# Side-chain edits in a minibinder against a helix-turn-helix regulator

The target is a helix-turn-helix transcriptional regulator from Comamonadaceae, possibly a single domain of it.

Target sequence: MKDVSEQQLAKAVGAAISKARVQCGLTQDQAAEALEIGPEAISRMERGVVVPSLARLVEFAELFKCPVETFFNKATGLTDDNANAIAQHLNKLSRADRQFVLELVEKTCEHLARK

Starting binder, 84 residues: SFSIAAYLQRLLRQAVATALRQLIEKYLRAERRRKAAGLSEEEDEEEEEEEDREFLRELLQIIRFREAMLRVIARIAEAERRAS

The predicted pose of the binder on its target:
């Protein structure tokens, strides 16, 4: 039985594949023909039945002319972020508060790198 | 108004983006090394499957860590509300 996190990942990746395919103007049949796979395989991946391999996702990225990272943005919480809002918040911090925030980010980055 | 919790959430997002990019680059490099190694078809398939499992495991670790940090940040947000 897949855990809930894996199921959520598969659905988010599948939705991102579908969105990128539609934005590129391709039907499922056209994408299947270009990648030399069955149209049911694409349909299963878009519905989130399984997380495609990274190699498969690179092929999608090349066909749809998008970065492969795009397929993971929703699952990792990287959808739409306002860079201007972040800059405005940083500019309002005192120097002491900015240092505290940078230290927290550094500790978080160190933790993620060890896992 | 400014919220420390909201600000930390945005910085966490940046750390996750960096970790994701590094993870993808790691396994794309591994794929290139495997394809260059001249393995038999069976050996290549076995290594690819193992690399795919490792990629998924590490990706899920990034996601779970983000979710845990968001719970910590949510406690900070609650404390901010009660102090105001």
């Amino acid at each position: 039985m897949k855990d809930v996190s894996e199921q959520q990942l598969a659905k988010a990746v599948g939705a991102a594949i579908s969105k990128a395919r539609v934005q590129c103007g391709l039907t499922q049949d056209q994408a299947a023909e270009a990648l030399e796979i069955g149209p049911e395989a694409i349909s299963r991946m878009e519905r989130g039945v399984v997380v495609p391999s990274l190699a498969r996702l690179v092929e999608f990225a090349e066909l749809f002319k998008c970065p492969v990272e795009t397929f993971f943005n929703k699952a990792t919480g990287l959808t739409d972020d306002n860079a201007n809002a972040i800059a405005q918040h940083l500019n309002k911090l005192s120097r002491a508060d900015r240092q505290f925030v940078l230290e927290l980010v550094e500790k978080t980055c160190e933790h993620l790198a060890r896992k | 108004s400014f919220s420390i919790a909201a600000y930390l959430q945005r910085l966490l997002r940046q750390a996750v983006a960096t970790a994701l990019r590094q993870l993808i680059e790691k396994y794309l490099r591994a794929e290139r090394r495997r394809k260059a190694a001249g393995l038999s078809e069976e050996e290549d398939e076995e290594e690819e499957e193992e690399e795919d499992r490792e990629f998924l495991r590490e990706l899920l670790q990034i996601i779970r860590f983000r979710e845990a940090m968001l719970r910590v940040i949510a406690r900070i947000a609650e404390a901010e509300r009660r102090a105001s």

The site is mostly helical. It includes the target's Asp3 to Leu9, Val51 to Val58, a stretch from Val68 through the loop at Leu78 to Leu93, and Val101 to Ala113. Nothing here was measured: all structures and effects on binding are a model's predictions. Each mutant is built on the working design, the best so far, and compared with it.

## Helix 2 and the target's N-terminal end

The first mutant carries Leu56Ile in binder helix 2. The model cannot place the starting binder reliably, so Leu56 has no assignable contacts. The mutant scores above the start and becomes the working design. Ile56 rests against target Glu6 and Val51. Its branched side chain may suit that spot, though there is no starting pose to compare.

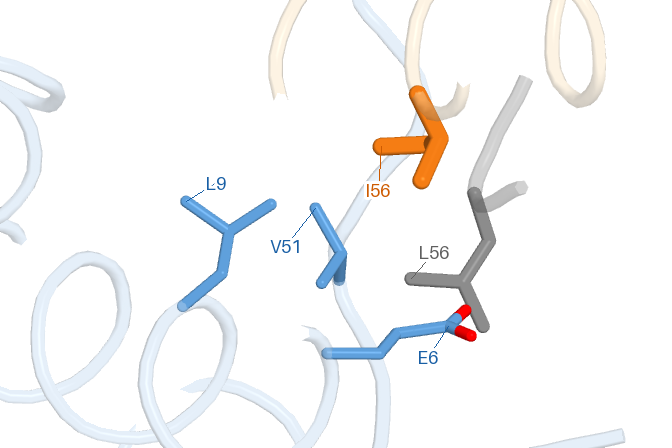
Leu56Ile near target Glu6, Leu9 and Val51, with the old side chain gray, the new one orange and target residues blue. In every panel, a dashed line is a polar contact in that particular model; the text follows the consensus of the predictions, so the two can differ.

Leu60Glu and Arg66Lys come together. Leu60 lies against target Ser5 and Leu9, while Arg66 hydrogen-bonds to the backbone of target Thr76 and contacts Thr76 and Gly77. By the model, this mutant is far less likely to bind, and it has no dependable pose. Glutamate puts charge beside a hydrophobic residue, and lysine offers fewer hydrogen-bonding options than arginine. Either could be responsible.

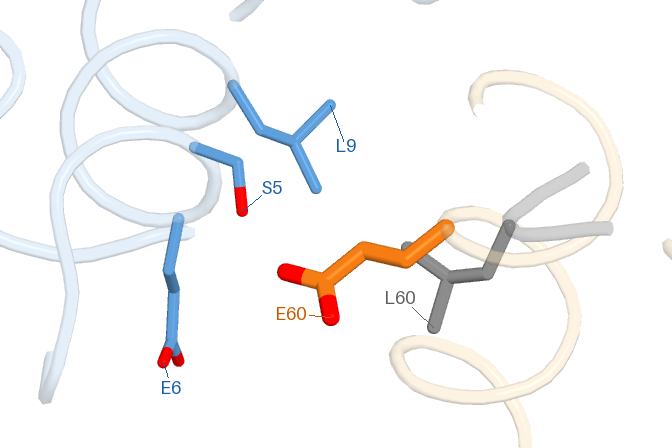
Leu60Glu with target Ser5, Glu6 and Leu9.

## Helix 1 near target Ile86, and helix 2

Arg10Ala, in helix 1, is paired with Ala68Ser, in helix 2. Arg10 only grazes target Ile86, and binder Ala68 has no consistent contact. The pair scores above the working design, and both edits are carried forward. Ala10 sits against target Ala87, while Ser68 remains out of steady contact. Removing a long, charged side chain may let the helices fit more closely, but neither edit is tested alone.

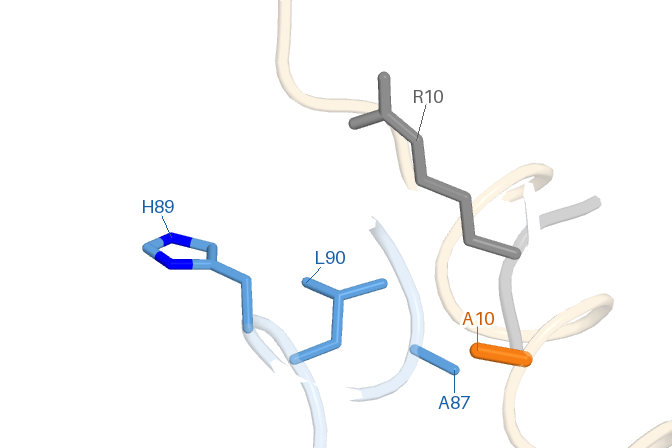
Arg10Ala with target Ala87, His89 and Leu90.

Ile63Leu alters a helix 2 residue that packs against target Ala75. The mutant scores far below the working design, and its placement becomes uncertain. The two side chains match in size and are both hydrophobic, so the position probably depends on isoleucine's shape.

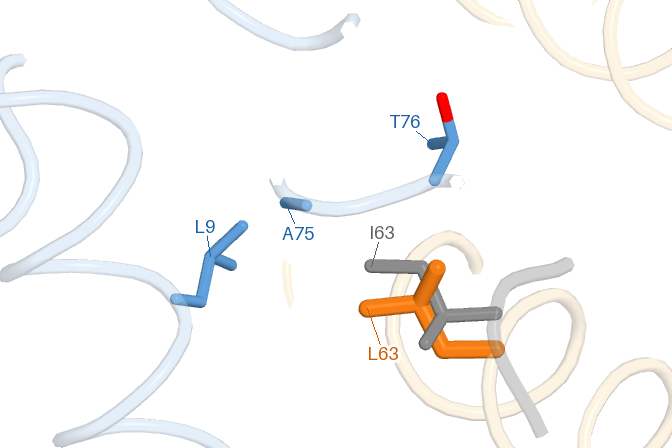
Ile63Leu with target Leu9, Ala75 and Thr76.

Leu60Phe enlarges the side chain facing target Ser5, Glu6 and Leu9. The model rates this mutant less likely to bind. Phe60 touches the same three residues, but the pose shifts. Binder Leu28 gains target Val58, binder Ile56 loses target Glu6 and Val51, and binder Gln14 loses a hydrogen bond to target Asn91. The ring seems to fit only by displacing other contacts.

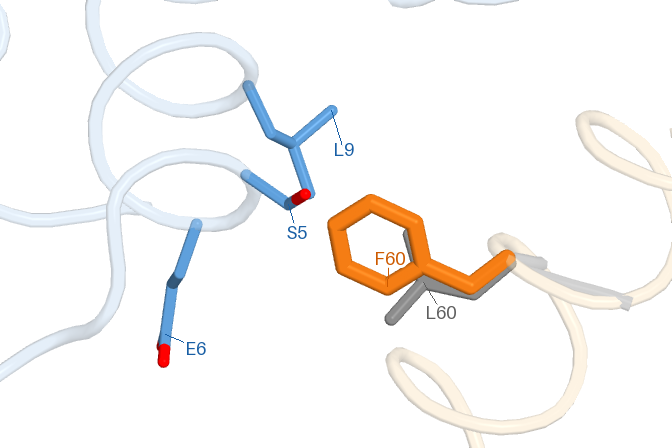
Leu60Phe with target Ser5, Glu6 and Leu9, the old binder laid onto the new pose.

## Around target Phe72 and Val105

Phe55Tyr is combined with Arg66His. Phe55, in helix 2, contacts target Leu54 and Phe72, and Arg66 bonds to the target Thr76 backbone. The result falls far below the working design, with no reliable pose. Tyrosine may push a hydroxyl into a nonpolar patch, or histidine may miss arginine's backbone bond; the effects cannot be separated.

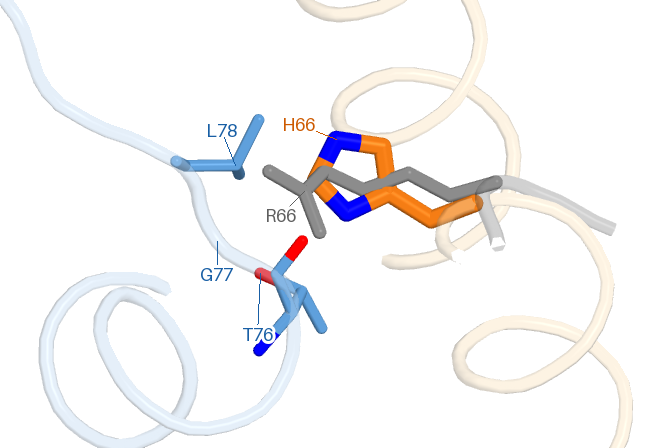
Arg66His with target Thr76, Gly77 and Leu78.

The next mutant carries Leu8Ile and Phe55His. Leu8, in helix 1, touches target Val105, and Phe55 meets target Leu54 and Phe72. Binding is far less likely by the model, which again settles on no pose. Both substitutions tried at 55 add polarity, suggesting that this patch prefers a nonpolar ring, although each comes with a second edit.

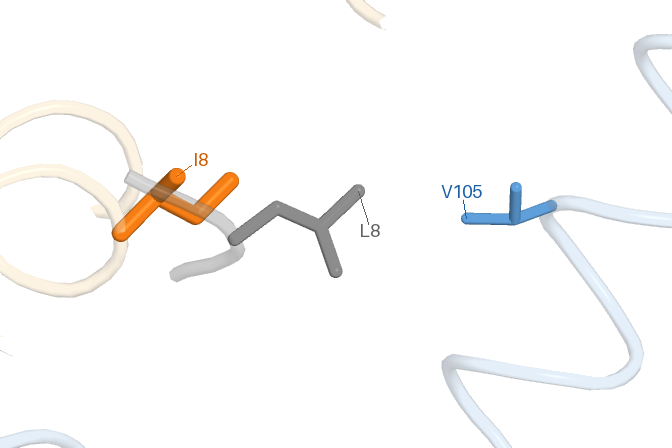
Leu8Ile with target Val105, the mutant laid onto the earlier design's pose.

## The target's Leu78 loop and its surroundings

Arg13Tyr changes a helix 1 residue that only brushes target Gly77, Leu78 and Asp80. This mutant scores far above the working design and replaces it. Tyr13 packs against target Leu78, Asn82, Ala83 and Ile86. The pose shifts, with binder Leu11 taking over from Leu8 at target Val105, and the bond from binder Gln14 to target Asn91 is lost. The ring probably covers this largely nonpolar surface better than a flexible, charged chain can.

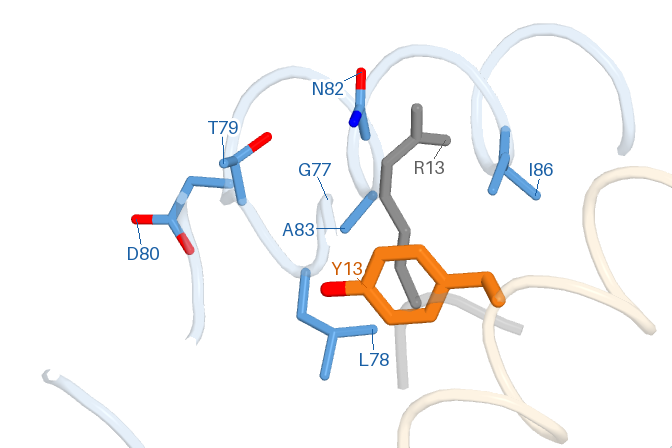
Arg13Tyr with target Gly77 to Asp80, Asn82, Ala83 and Ile86.

Tyr13Arg and Arg66Asn alter the ring on target Leu78, Asn82, Ala83 and Ile86 and the arginine at target Thr76 and Gly77. Together they score far below the working design. Arg13 keeps Leu78 and forms a salt bridge with target Asp80, while Asn66 keeps the backbone bond but loses the packing. The pose moves, and binder Leu11 leaves target Val105. Losing tyrosine could explain the drop by itself, so the cost of Asn66 is unclear.

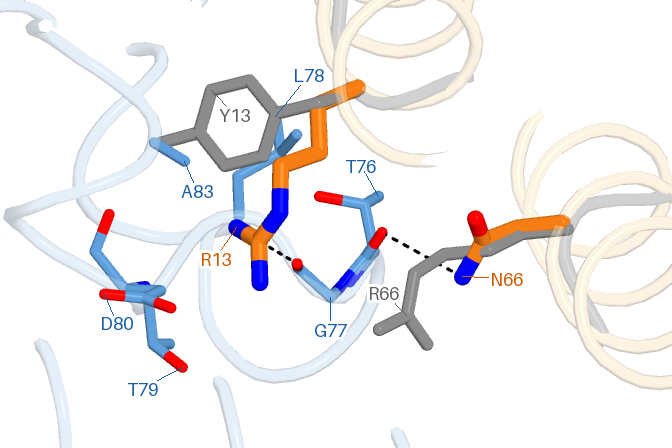
Tyr13Arg and Arg66Asn with target Thr76 to Asp80 and Ala83, the old binder laid onto the new pose.

Glu67Arg reverses the charge of a helix 2 residue with no lasting target contact. The mutant scores level with the working design and is not kept. Arg67 also finds no steady partner, which probably explains the indifference. Binder Leu11 loses target Val105 without evident cost.

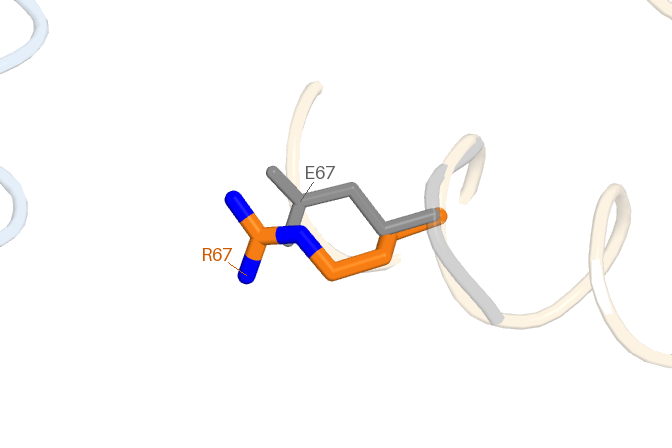
Glu67Arg, with no target residue close enough to draw.

Tyr13Arg now accompanies Leu60Arg. Tyr13 covers the target patch from Leu78 to Ile86, and Leu60 lies on target Ser5, Glu6 and Leu9. The model finds this mutant far less likely to bind. Arg13 merely skims target Gly77 and Leu78, Arg60 forms salt bridges with target Asp3 and Glu6, and binder Leu11 gains target Leu90. The new contacts apparently do not repay the lost packing, though the share due to Arg60 is unknown.

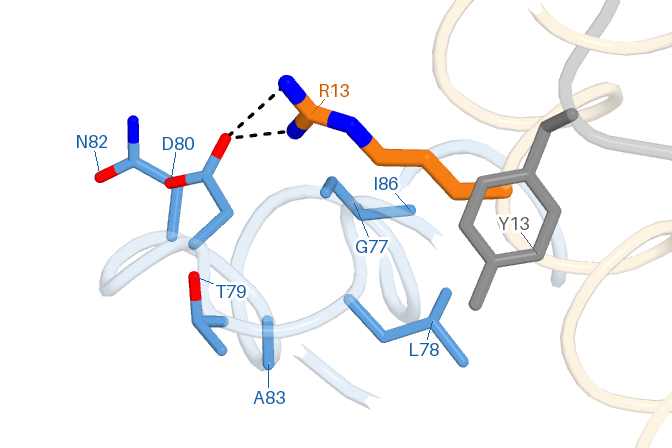
Tyr13Arg with target Gly77 to Asp80, Asn82, Ala83 and Ile86.

## The target's C-terminal helix

Ala15Ile enlarges a helix 1 residue in faint contact with target Cys109 and Leu112. The mutant is about as likely to bind, by the model, and the working design stays. Ile15 only grazes Leu112, so the added bulk seems to bury little.

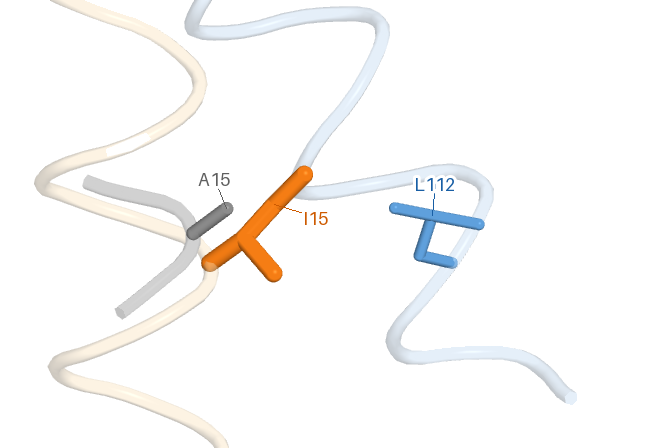
Ala15Ile with target Leu112.

Ala15Ile returns with Gln22Arg. Ala15 lightly touches target Cys109 and Leu112, and Gln22, also in helix 1, hydrogen-bonds to the backbone of target Ala113. The pair scores about the same as the working design and is set aside. Ile15 now packs against Leu112, but Arg22 loses the bond and hardly reaches Ala113. The changes may cancel, or both may matter little.

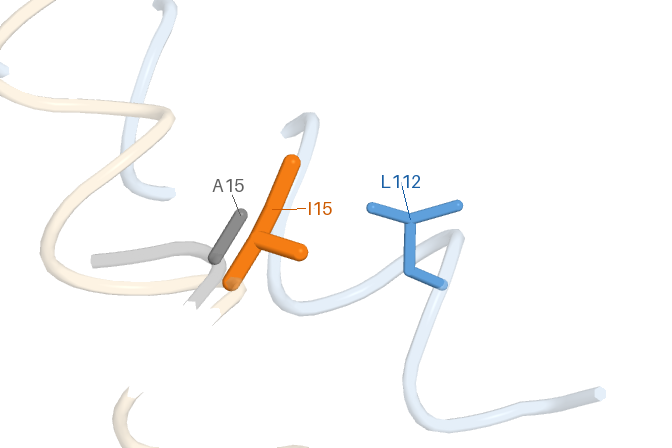
Ala15Ile, in the mutant also carrying Gln22Arg, with target Leu112.

## Around target His89, Leu9 and Phe72

Ala6Glu and Leu60Gln replace a helix 1 residue on target His89 and the leucine on target Ser5, Glu6 and Leu9. This mutant scores below the working design. Binder Glu6 has no stable contact, and Gln60 loses Leu9 and only brushes target Ser5 and Glu6. Both polar replacements give up packing, so either may contribute.

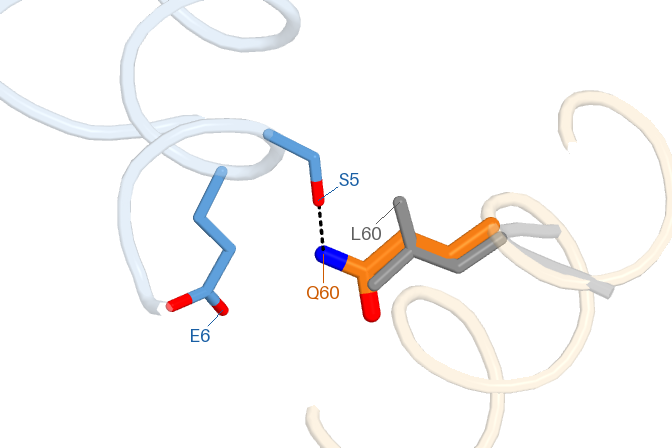
Leu60Gln with target Ser5 and Glu6, the old binder laid onto the new pose.

Leu20Phe comes with Ile56Leu. Leu20, in helix 1, contacts target Phe72, and Ile56 contacts target Val51. The mutant scores on a par with the working design and is not adopted. Phe20 spreads across target Glu69, Phe72, Thr76 and Leu78, while Leu56 only skims target Glu6 and Leu9. Binder Leu28 replaces Ile24 on target Val68, and binder Glu31 reaches target Ala55. At target Leu54, binder Asp52 gains a backbone hydrogen bond and Phe55 loses contact. The larger ring may offset the reversal of the earlier gain at 56, but it is never tested alone.

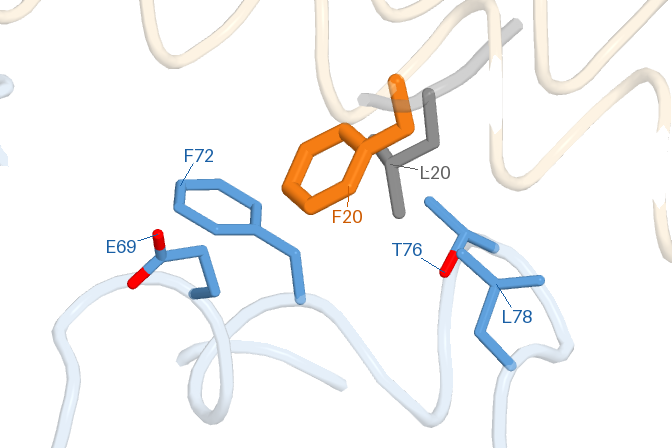
Leu20Phe with target Glu69, Phe72, Thr76 and Leu78.

Leu59Asn changes a helix 2 residue that spans target Leu9 and Phe72. It leaves the binder far less likely to bind, by the model, and without a trustworthy pose. A shorter, polar amide is probably a poor partner for two hydrophobic side chains.

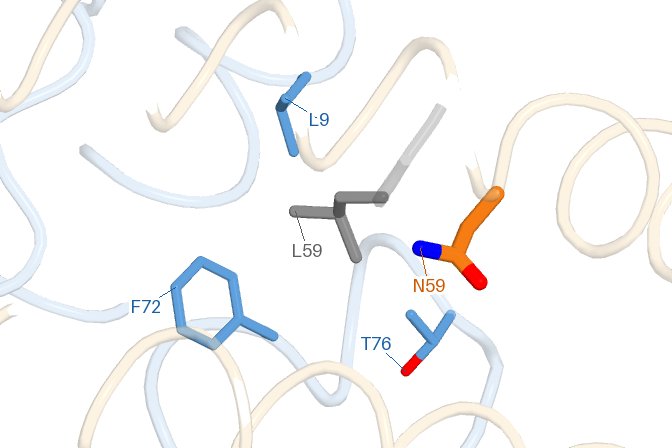
Leu59Asn with target Leu9, Phe72 and Thr76, the mutant laid onto the earlier design's pose.

## The resulting interface

The best design carries Arg10Ala, Arg13Tyr, Leu56Ile and Ala68Ser. It scores far above the start, and its interface is predicted with confidence.

Final sequence: SFSIAAYLQALLYQAVATALRQLIEKYLRAERRRKAAGLSEEEDEEEEEEEDREFIRELLQIIRFRESMLRVIARIAEAERRAS

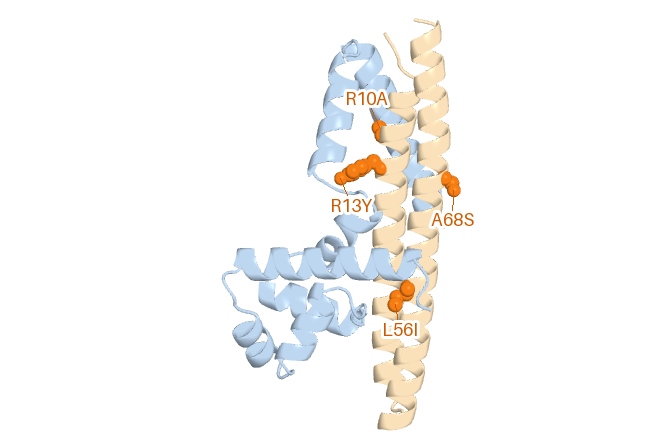
The whole final complex, target pale blue and binder pale orange, with side chains that differ from the start as orange spheres.

The predictions favor two binder helices presenting well-fitted, largely hydrophobic side chains. On helix 1, the clearest preference is tyrosine over arginine at 13, against target Leu78, Asn82, Ala83 and Ile86. Small residues at 6 and 10 also appear suitable, on evidence from paired edits. Binder Tyr7, Leu11 and Gln14 line the target's C-terminal helix, and Ile24 meets target Val68 and Phe72, but these are untested.

On helix 2, the model favors Ile56 at target Val51, Leu59 across target Leu9 and Phe72, Leu60 on the target's first helix, and Ile63 at target Ala75. Phe55 and Arg66 are worth retaining, although neither is edited alone. The edits at 15, 22 and 67 make little difference.

The predictions argue against polar side chains on the Leu9 and Phe72 surface, an aromatic ring at 60, leucine at 63, and trading established packing for salt bridges.